# An antibody against holo-[acyl-carrier-protein] synthase

A phenylalanine stands at the start of a short helix in bacterial holo-[acyl-carrier-protein] synthase, offering a hydrophobic ring among charged and polar neighbours. Our binder, an antibody Fv, is modelled against this surface. All structures and binding effects here are computed, and none is measured.

Target sequence: MSNPTDDLGRPVPGIGIDVVDLDSFTESCSREGFIEKVFCKSEIAYCQAKKDPFPSFAGRFAVKEAFYKALGDPDLKAVPWRGIETISEHGQLRVQLSEKLQKKMKGRKIYLSLTHSNYVAAAVVLLLTE

Starting design: VH: QVQLVQSGAEVKKPGESVKVSCKASGYRFGLYRIHWVRQAPGQGLEWMGWIWPNKGKTQYNEKFKGRVTITADKSTSTAYMELSSLRSEDTAVYYCARGFFGLWYWGQGTTVTVSS VL: DIQMTQSPSSLSASVGDRVTITCKASQNIGYKLAWYQQKPGKAPKLLISSATVLKSGVPSRFSGSGSGTDFTLTISSLQPEDFATYFCQQLKELPYTFGQGTKVEIK

Predicted starting complex, target first:
């Protein structure tokens, strides 16, 4: 059973939360190849354009982690980083998923929120049936 | 609104040391690396090193063979570059810059003149 | 050390011309390349990061391309304010070396 379902075979809601310490996250970002492994080119371009880009990177990292936890798929052995793309359009955030991940959603919708302070970034992801 | 403001011009003799300051504002100082880059008159740009204030980590261009020391004071959001055993070829404009995927914000530069 | 070689060392062009500056790395640096503009008496200014990402506020006539060892900065229609020296810099490994610069003169 890849994803949990209720008594009627409907996928149950998923919820995930992640908190990223900005200071520790900068250490991760210093490793060669980390940024390119984790973030899509569109995410990198968007975050780099900010006056203070690091909170934006950390927020997107938190979204990927939170989504992975919300999905809770036992067949996924690791976070599929670039399969979970945060897109900012006209002041709104959404997540675009790879085809593989979209199939695992089983018709659920993604709701997300993210925030950051000077010290942390946090994200919550909620997967719900319409 | 990110600003890097450097200390004023210096005139030194060979064998002396110089310490240039770089006060940062408009962002969380210790989160990003501060790089030092110099430019001799009529010449190109030369990377000297960086400091990562929150981690206390530094990296240096080996060319300077221990003559450069980069420090930071998080309480004043100020980075420092000290160059010792000055030579005439150290005459240059010294820049600080905030780095993250390139050097996005630069100080105004500090002219250091080394002459007998 | 990774050597960064710019071509040409200098050029003269007219307003409205398309200008192309190249930068060649002595070894593969992926996308870890930045382009800077420097006007006389001023600090350098970042134009492009990660080979292709235009900094906010930089005019759209500037663009960057390339990966690996060969990189290009293009000014699609040269303006009088583009008189400057242009530098590339690799950010792949220490020391973060610059190209020798390309001086652009406008007639």
């Amino acid at each position: 059973m890849s994803n949990p379902t209720d008594d009627l075979g409907r996928p149950v809601p998923g919820i995930g939360i992640d908190v990223v310490d900005l200071d520790s996250f900068t250490e991760s970002c210093s490793r060669e190849g980390f940024i390119e492994k984790v973030f899509c080119k569109s995410e990198i371009a968007y975050c780099q354009a900010k006056k203070d880009p690091f909170p934006s990177f950390a927020g997107r990292f938190a979204v990927k982690e939170a989504f992975y936890k919300a999905l809770g798929d036992p067949d996924l052995k690791a976070v599929p980083w670039r399969g979970i793309e945060t897109i900012s359009e006209h002041g709104q955030l959404r997540v675009q998923l790879s085809e593989k991940l979209q199939k695992k959603m089983k018709g659920r919708k993604i709701y997300l929120s993210l925030t950051h302070s000077n010290y942390v970034a946090a994200a919550v992801v909620l997967l719900l049936t319409e | 609104q990110v600003q890097l403001v450097q200390s004023g011009a210096e005139v030194k003799k060979p064998g002396e040391s110089v310490k240039v300051s770089c006060k940062a504002s408009g962002y969380r100082f210790g989160l990003y690396r501060i790089h030092w880059v110099r430019q001799a008159p009529g010449q190109g740009l030369e990377w000297m090193g960086w400091i990562w204030p929150n981690k206390g980590k530094t990296q240096y261009n080996e060319k300077f063979k221990g003559r450069v020391t980069i420090t930071a004071d998080k309480s004043t959001s100020t980075a420092y570059m000290e160059l010792s055993s000055l030579r005439s070829e150290d005459t240059a404009v010294y820049y600080c810059a905030r780095g993250f995927f390139g050097l996005w914000y630069w100080g105004q530069g500090t002219t250091v003149t080394v002459s007998s | 050390d990774i050597q960064m070689t710019q071509s040409p060392s200098s050029l003269s062009a007219s307003v409205g011309d398309r200008v192309t500056i190249t930068c060649k790395a002595s070894q593969n640096i992926g996308y870890k390349l930045a382009w800077y503009q420097q006007k006389p008496g001023k600090a350098p200014k970042l134009l492009i990061s990660s080979a292709t990402v235009l900094k906010s506020g930089v005019p759209s006539r500037f663009s960057g391309s390339g990966s690996g060892t060969d990189f290009t900065l293009t000014i699609s229609s040269l303006q009088p304010e583009d008189f400057a020296t242009y530098f590339c810099q690799q950010l792949k490994e220490l020391p973060y070396t610059f190209g020798q610069g390309t001086k652009v003169e406008i007639k």

Numbering runs sequentially along each chain rather than following an antibody scheme. The ring belongs to target Phe54, which initially meets heavy-chain Leu31, Tyr32 and Phe100. Each variant is built on and compared with the working design, the best so far.

## The CDR-H1 edge

Q: What does heavy-chain Arg28Lys do?

A: It is predicted to be neutral, so the starting design stays. Arginine hydrogen-bonds to the backbone of target Asn118 and rests against Asn118 and Tyr119. Lysine keeps only the Asn118 packing but forms a salt bridge with target Asp52, perhaps an even trade.

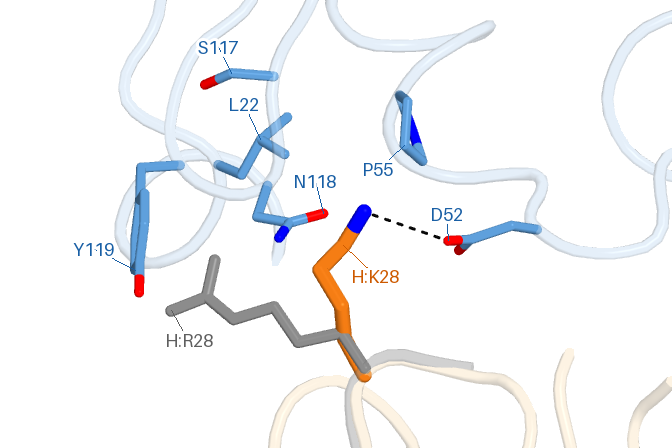
Heavy-chain Arg28Lys near target Asp52, Asn118 and Tyr119, with the old side chain gray, the new one orange and target residues blue. Only one of the repeated predictions is pictured each time, with dashes for its possible hydrogen bonds; the text counts only contacts that most of the models share.

Q: And heavy-chain Arg28Ala?

A: It also ranks about the same and is not kept. Alanine retains just the contact with target Asn118, while new contacts appear elsewhere, including heavy-chain Phe100 against target Cys29. A long, positive side chain seems dispensable here.

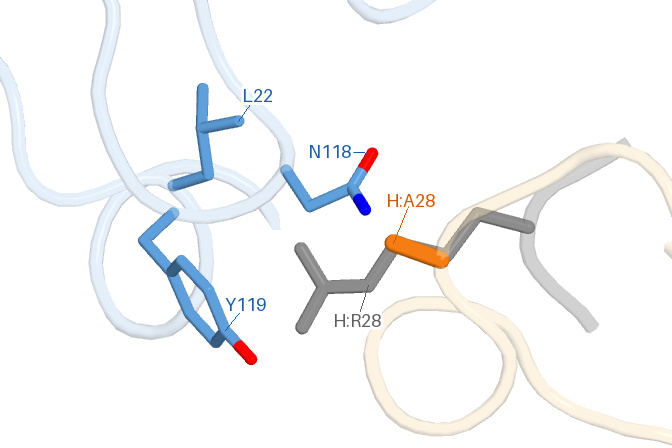
Heavy-chain Arg28Ala beside target Asn118 and Tyr119.

## CDR-L2 and the helix it faces

Q: How does light-chain Val53Ser fare?

A: Predicted affinity holds steady, and valine stays. Valine lies against target Ala45, whereas the smaller, polar serine only grazes Gln48. Light-chain Ser49 also loses its hydrogen bond to target Gln48, though a new contact between heavy-chain Arg28 and target Pro55 may compensate.

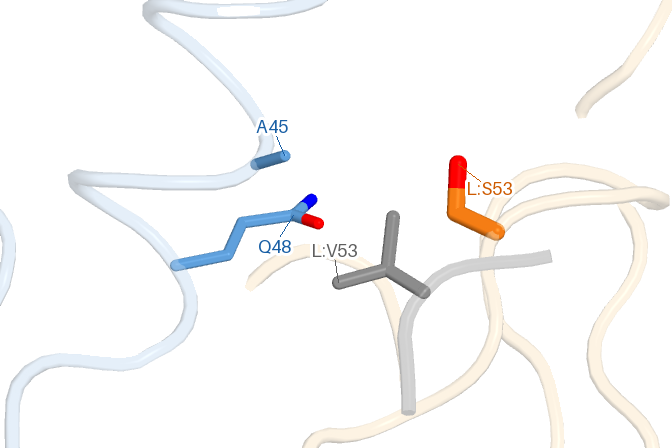
Light-chain Val53Ser with target Ala45 and Gln48.

Q: What follows from light-chain Lys55Gln?

A: Predicted affinity rises, and this becomes the working design. Lysine has no stable partner, but glutamine hydrogen-bonds to the backbone of target Gln48. A neutral amide plausibly suits this helix end, which has target Lys50 and Lys51 nearby. Other contacts rearrange too: heavy-chain Lys55 gains a salt bridge with target Glu27, while heavy-chain Leu31 leaves target Phe54.

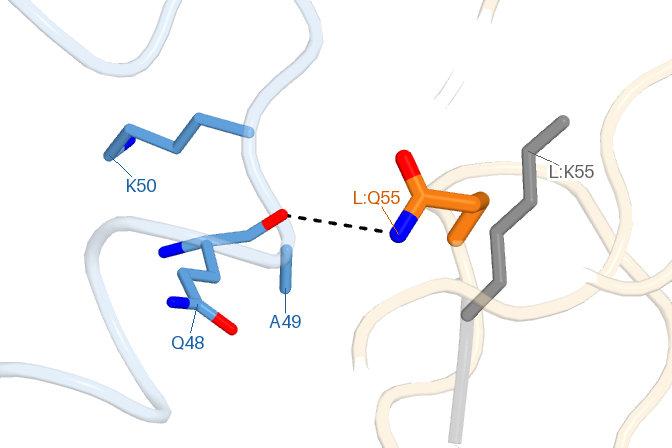
Light-chain Lys55Gln beside target Gln48, Ala49 and Lys50.

## Across the heavy-chain loops

Q: What happens when heavy-chain Tyr32Leu, Lys55Tyr, Phe100Leu and Phe101Leu come together?

A: The variant ranks far worse and is discarded. Beforehand, the three aromatic residues all touch target Phe54, Tyr32 hydrogen-bonds to target Asp52, and heavy-chain Lys55 pairs with target Glu27. Afterwards the complex cannot be modelled reliably. Leucine is hydrophobic but may not replace a broad, flat ring, although no single mutation can be blamed.

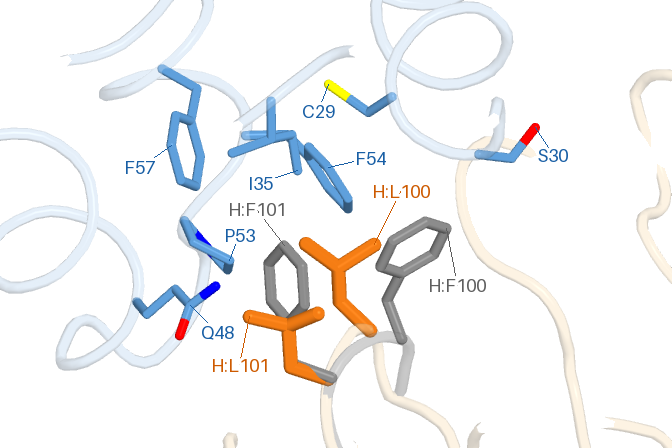
Heavy-chain Phe100Leu and Phe101Leu, overlaid on the earlier pose, near target Ile35, Pro53, Phe54 and Phe57.

## Back to CDR-L2

Q: Where does light-chain Val53Ile leave us?

A: It is superior by the score and is carried forward. Valine by now sits against target Gln48 and Ala49, and isoleucine does likewise, so the contacts do not explain the gain. Its extra carbon may fill the space more snugly, though the earlier serine result suggests that packing here is optional.

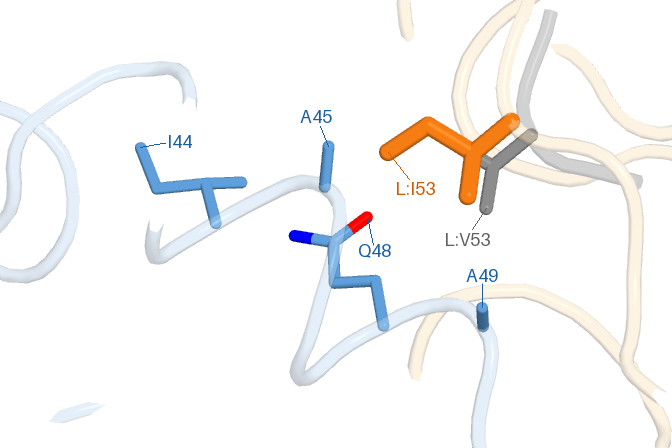
Light-chain Val53Ile next to target Gln48 and Ala49.

## Around the rim

Q: What is the effect of heavy-chain Leu31Arg?

A: The prediction is neutral, and leucine remains. Leucine nestles against target Leu22, Asp23 and Thr26. Arginine still touches Leu22 and Thr26, forms a salt bridge with Asp23 and hydrogen-bonds to the Asn118 backbone. However, heavy-chain Asn54 and Arg28 lose their hydrogen bonds to those last two residues, so the newcomer may simply be taking over its neighbours' partners.

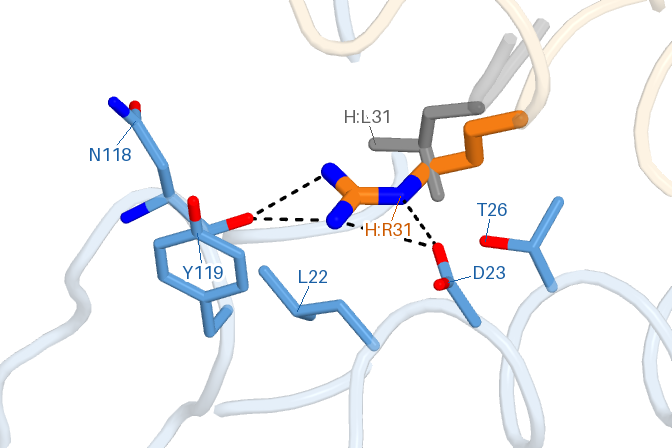
Heavy-chain Leu31Arg among target Leu22, Asp23, Thr26 and Asn118.

Q: What about light-chain Ser56Thr?

A: It is level by the score and is not adopted. Both residues make the same hydrogen bonds to the backbone of target Ala49, including one from their own main chain. The added methyl group apparently contributes little.

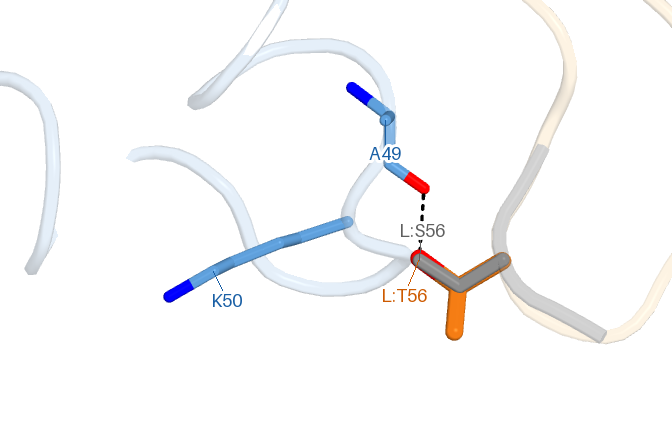
Light-chain Ser56Thr beside target Ala49 and Lys50.

Q: How does light-chain Lys92Arg, in CDR-L3, compare?

A: Predicted affinity barely moves, so lysine stays. Its salt bridge with target Glu32 dwindles to a glancing contact with arginine. This ion pair probably matters little, as is common when water competes for both charges.

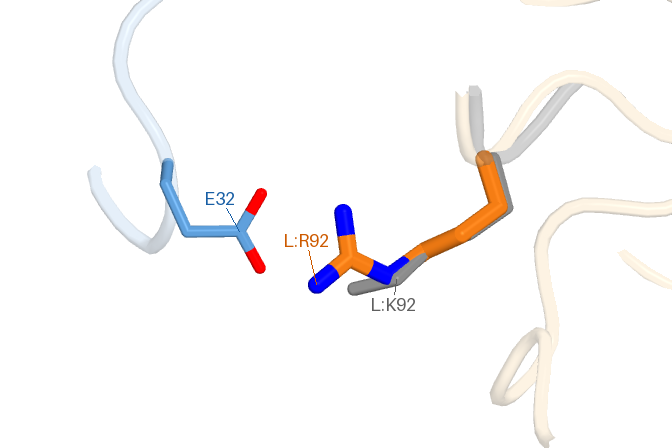
Light-chain Lys92Arg and target Glu32.

## The hydrophobic contacts of CDR-H1 and CDR-H3

Q: What comes of heavy-chain Leu31Phe?

A: It is predicted to be deleterious and is dropped. Phenylalanine keeps leucine's contact with target Leu22 but loses Asp23 and Thr26. Heavy-chain Arg28 and Arg98 also lose their salt bridges to target Asp23 and Asp52, although heavy-chain Lys55 gains one to Asp23. Since flexible arginine is tolerated here, the likely problem is the ring's rigid shape.

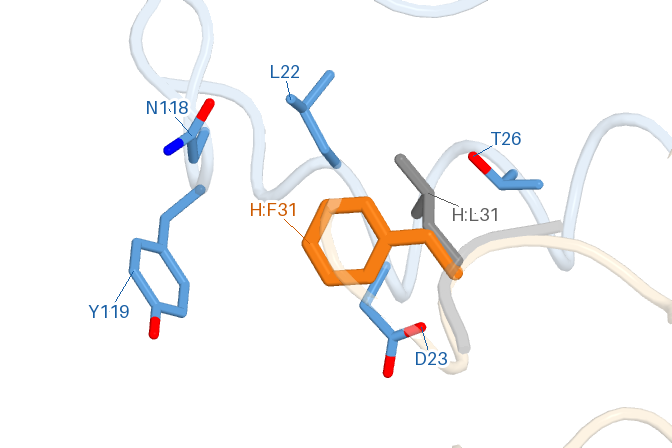
Heavy-chain Leu31Phe near target Leu22, Asp23 and Thr26.

Q: And heavy-chain Phe101Asn?

A: Predicted affinity falls, and phenylalanine is retained. Its ring lies among target Ile35, Gln48, Pro53, Phe54 and Phe57. Asparagine offers only a hydrogen bond to Gln48, the binder shifts position, and heavy-chain Arg98 parts from target Asp52. A small amide seems a poor substitute for a ring in this largely nonpolar patch.

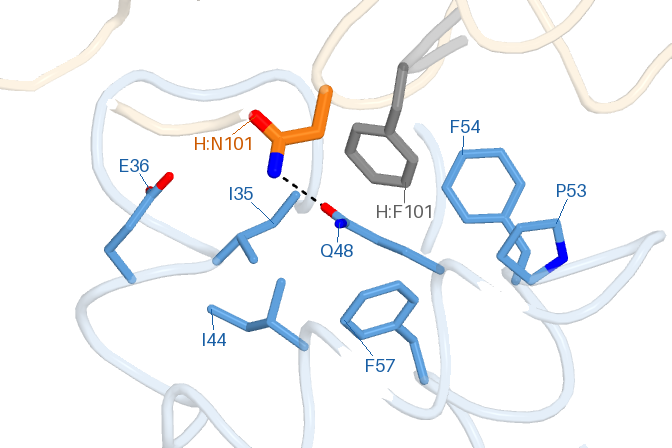
Heavy-chain Phe101Asn with target Ile35, Gln48, Pro53, Phe54 and Phe57.

## The acidic helix and the lysine-bearing loop

Q: What do heavy-chain Leu31Ile, Lys55Arg and Trp104Tyr do alongside light-chain Tyr31Glu?

A: The combination is predicted to be beneficial, and all four enter the working design. Heavy-chain Lys55 pairs with target Glu27, while arginine's broad charged group bridges both Glu27 and Asp23. Heavy-chain Ile31 keeps target Asp23, gives up Leu22 and makes a backbone hydrogen bond to Thr26. Heavy-chain Tyr104 covers target Lys51 and Pro53 as tryptophan does, and light-chain position 31 has no lasting contact either way.

The wider salt bridging is an attractive explanation, but no variant isolates it, and heavy-chain Arg28 loses its own bridge to target Asp23.

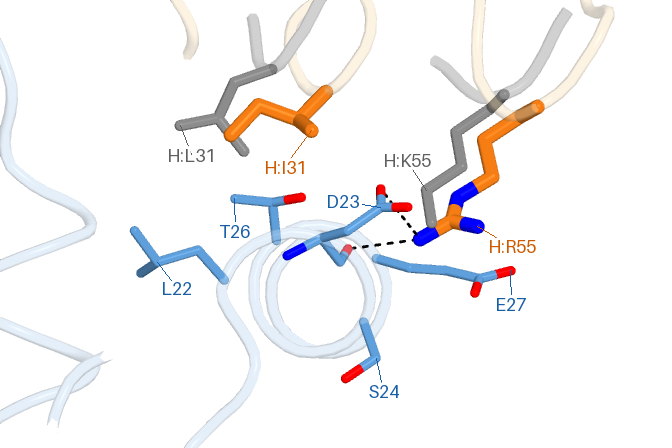
Heavy-chain Lys55Arg and Leu31Ile along target Asp23, Thr26 and Glu27.

Q: What results from heavy-chain Asn54Asp, Phe100Gly, Tyr104Asp and Tyr105Ala together?

A: This variant is inferior by the score and is set aside. Heavy-chain Asn54 hydrogen-bonds to target Asp23, whereas aspartate brings a like charge close to it. Glycine gives up the ring's contacts with target Ser30 and Phe54. Replacing the tyrosines removes their packing against target Lys51 and leaves Pro53 only brushed by heavy-chain Asp104. Repulsion and lost packing could both contribute.

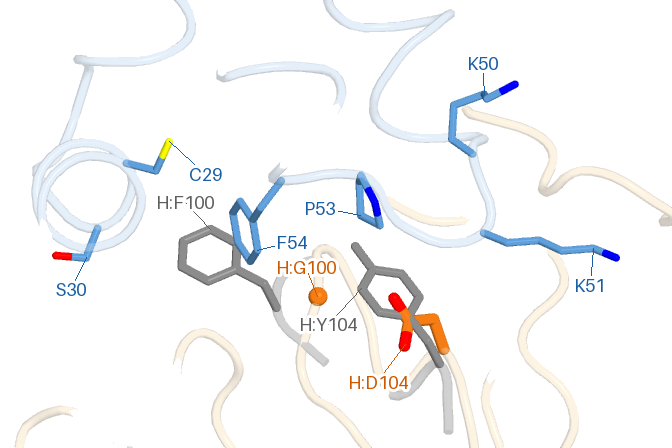
Heavy-chain Tyr104Asp and Phe100Gly near target Ser30, Lys51, Pro53 and Phe54.

Q: What does heavy-chain Arg33Gly change?

A: It ranks about the same, leaving the working design as it is. Arginine merely skims target Ser30, so glycine has little to lose, and heavy-chain Trp52 regains contact with target Thr26.

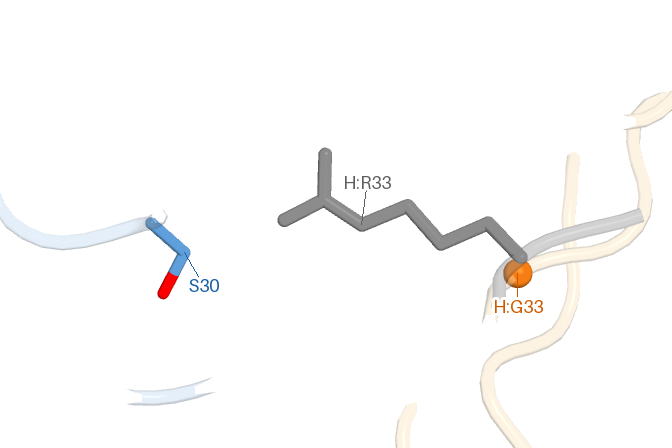
Heavy-chain Arg33Gly near target Ser30.

## The whole interface

The best design carries heavy-chain Leu31Ile, Lys55Arg and Trp104Tyr with light-chain Tyr31Glu, Val53Ile and Lys55Gln. It ranks far better than the start, and its interface is predicted with moderate confidence.

Final design: VH: QVQLVQSGAEVKKPGESVKVSCKASGYRFGIYRIHWVRQAPGQGLEWMGWIWPNRGKTQYNEKFKGRVTITADKSTSTAYMELSSLRSEDTAVYYCARGFFGLYYWGQGTTVTVSS VL: DIQMTQSPSSLSASVGDRVTITCKASQNIGEKLAWYQQKPGKAPKLLISSATILQSGVPSRFSGSGSGTDFTLTISSLQPEDFATYFCQQLKELPYTFGQGTKVEIK

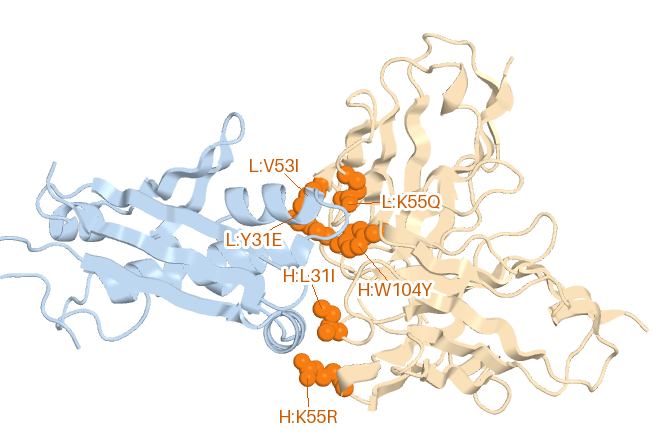
The final complex, with the target pale blue, the binder pale orange and side chains that differ from the start as orange spheres.

The predictions favor an aromatic centre. The clearest case is heavy-chain Phe101 against target Ile35, Pro53 and Phe57. Grouped mutations also support rings at heavy-chain positions 32 and 100, over target Phe54, and at 104 and 105, beside target Lys51.

Around this centre, they favor a positive residue at heavy-chain position 55, facing target Asp23 and Glu27, with neutral asparagine at heavy-chain 54 and an aliphatic residue at heavy-chain 31. Along target Gln48 and Ala49, they favor light-chain Ile53 for packing and Gln55 for backbone hydrogen bonding. Heavy-chain positions 28 and 33 and light-chain positions 56 and 92 tolerate the substitutions tried. The changes to avoid are stripping the central rings, putting phenylalanine at heavy-chain 31 and, more tentatively, placing an acid beside target Asp23.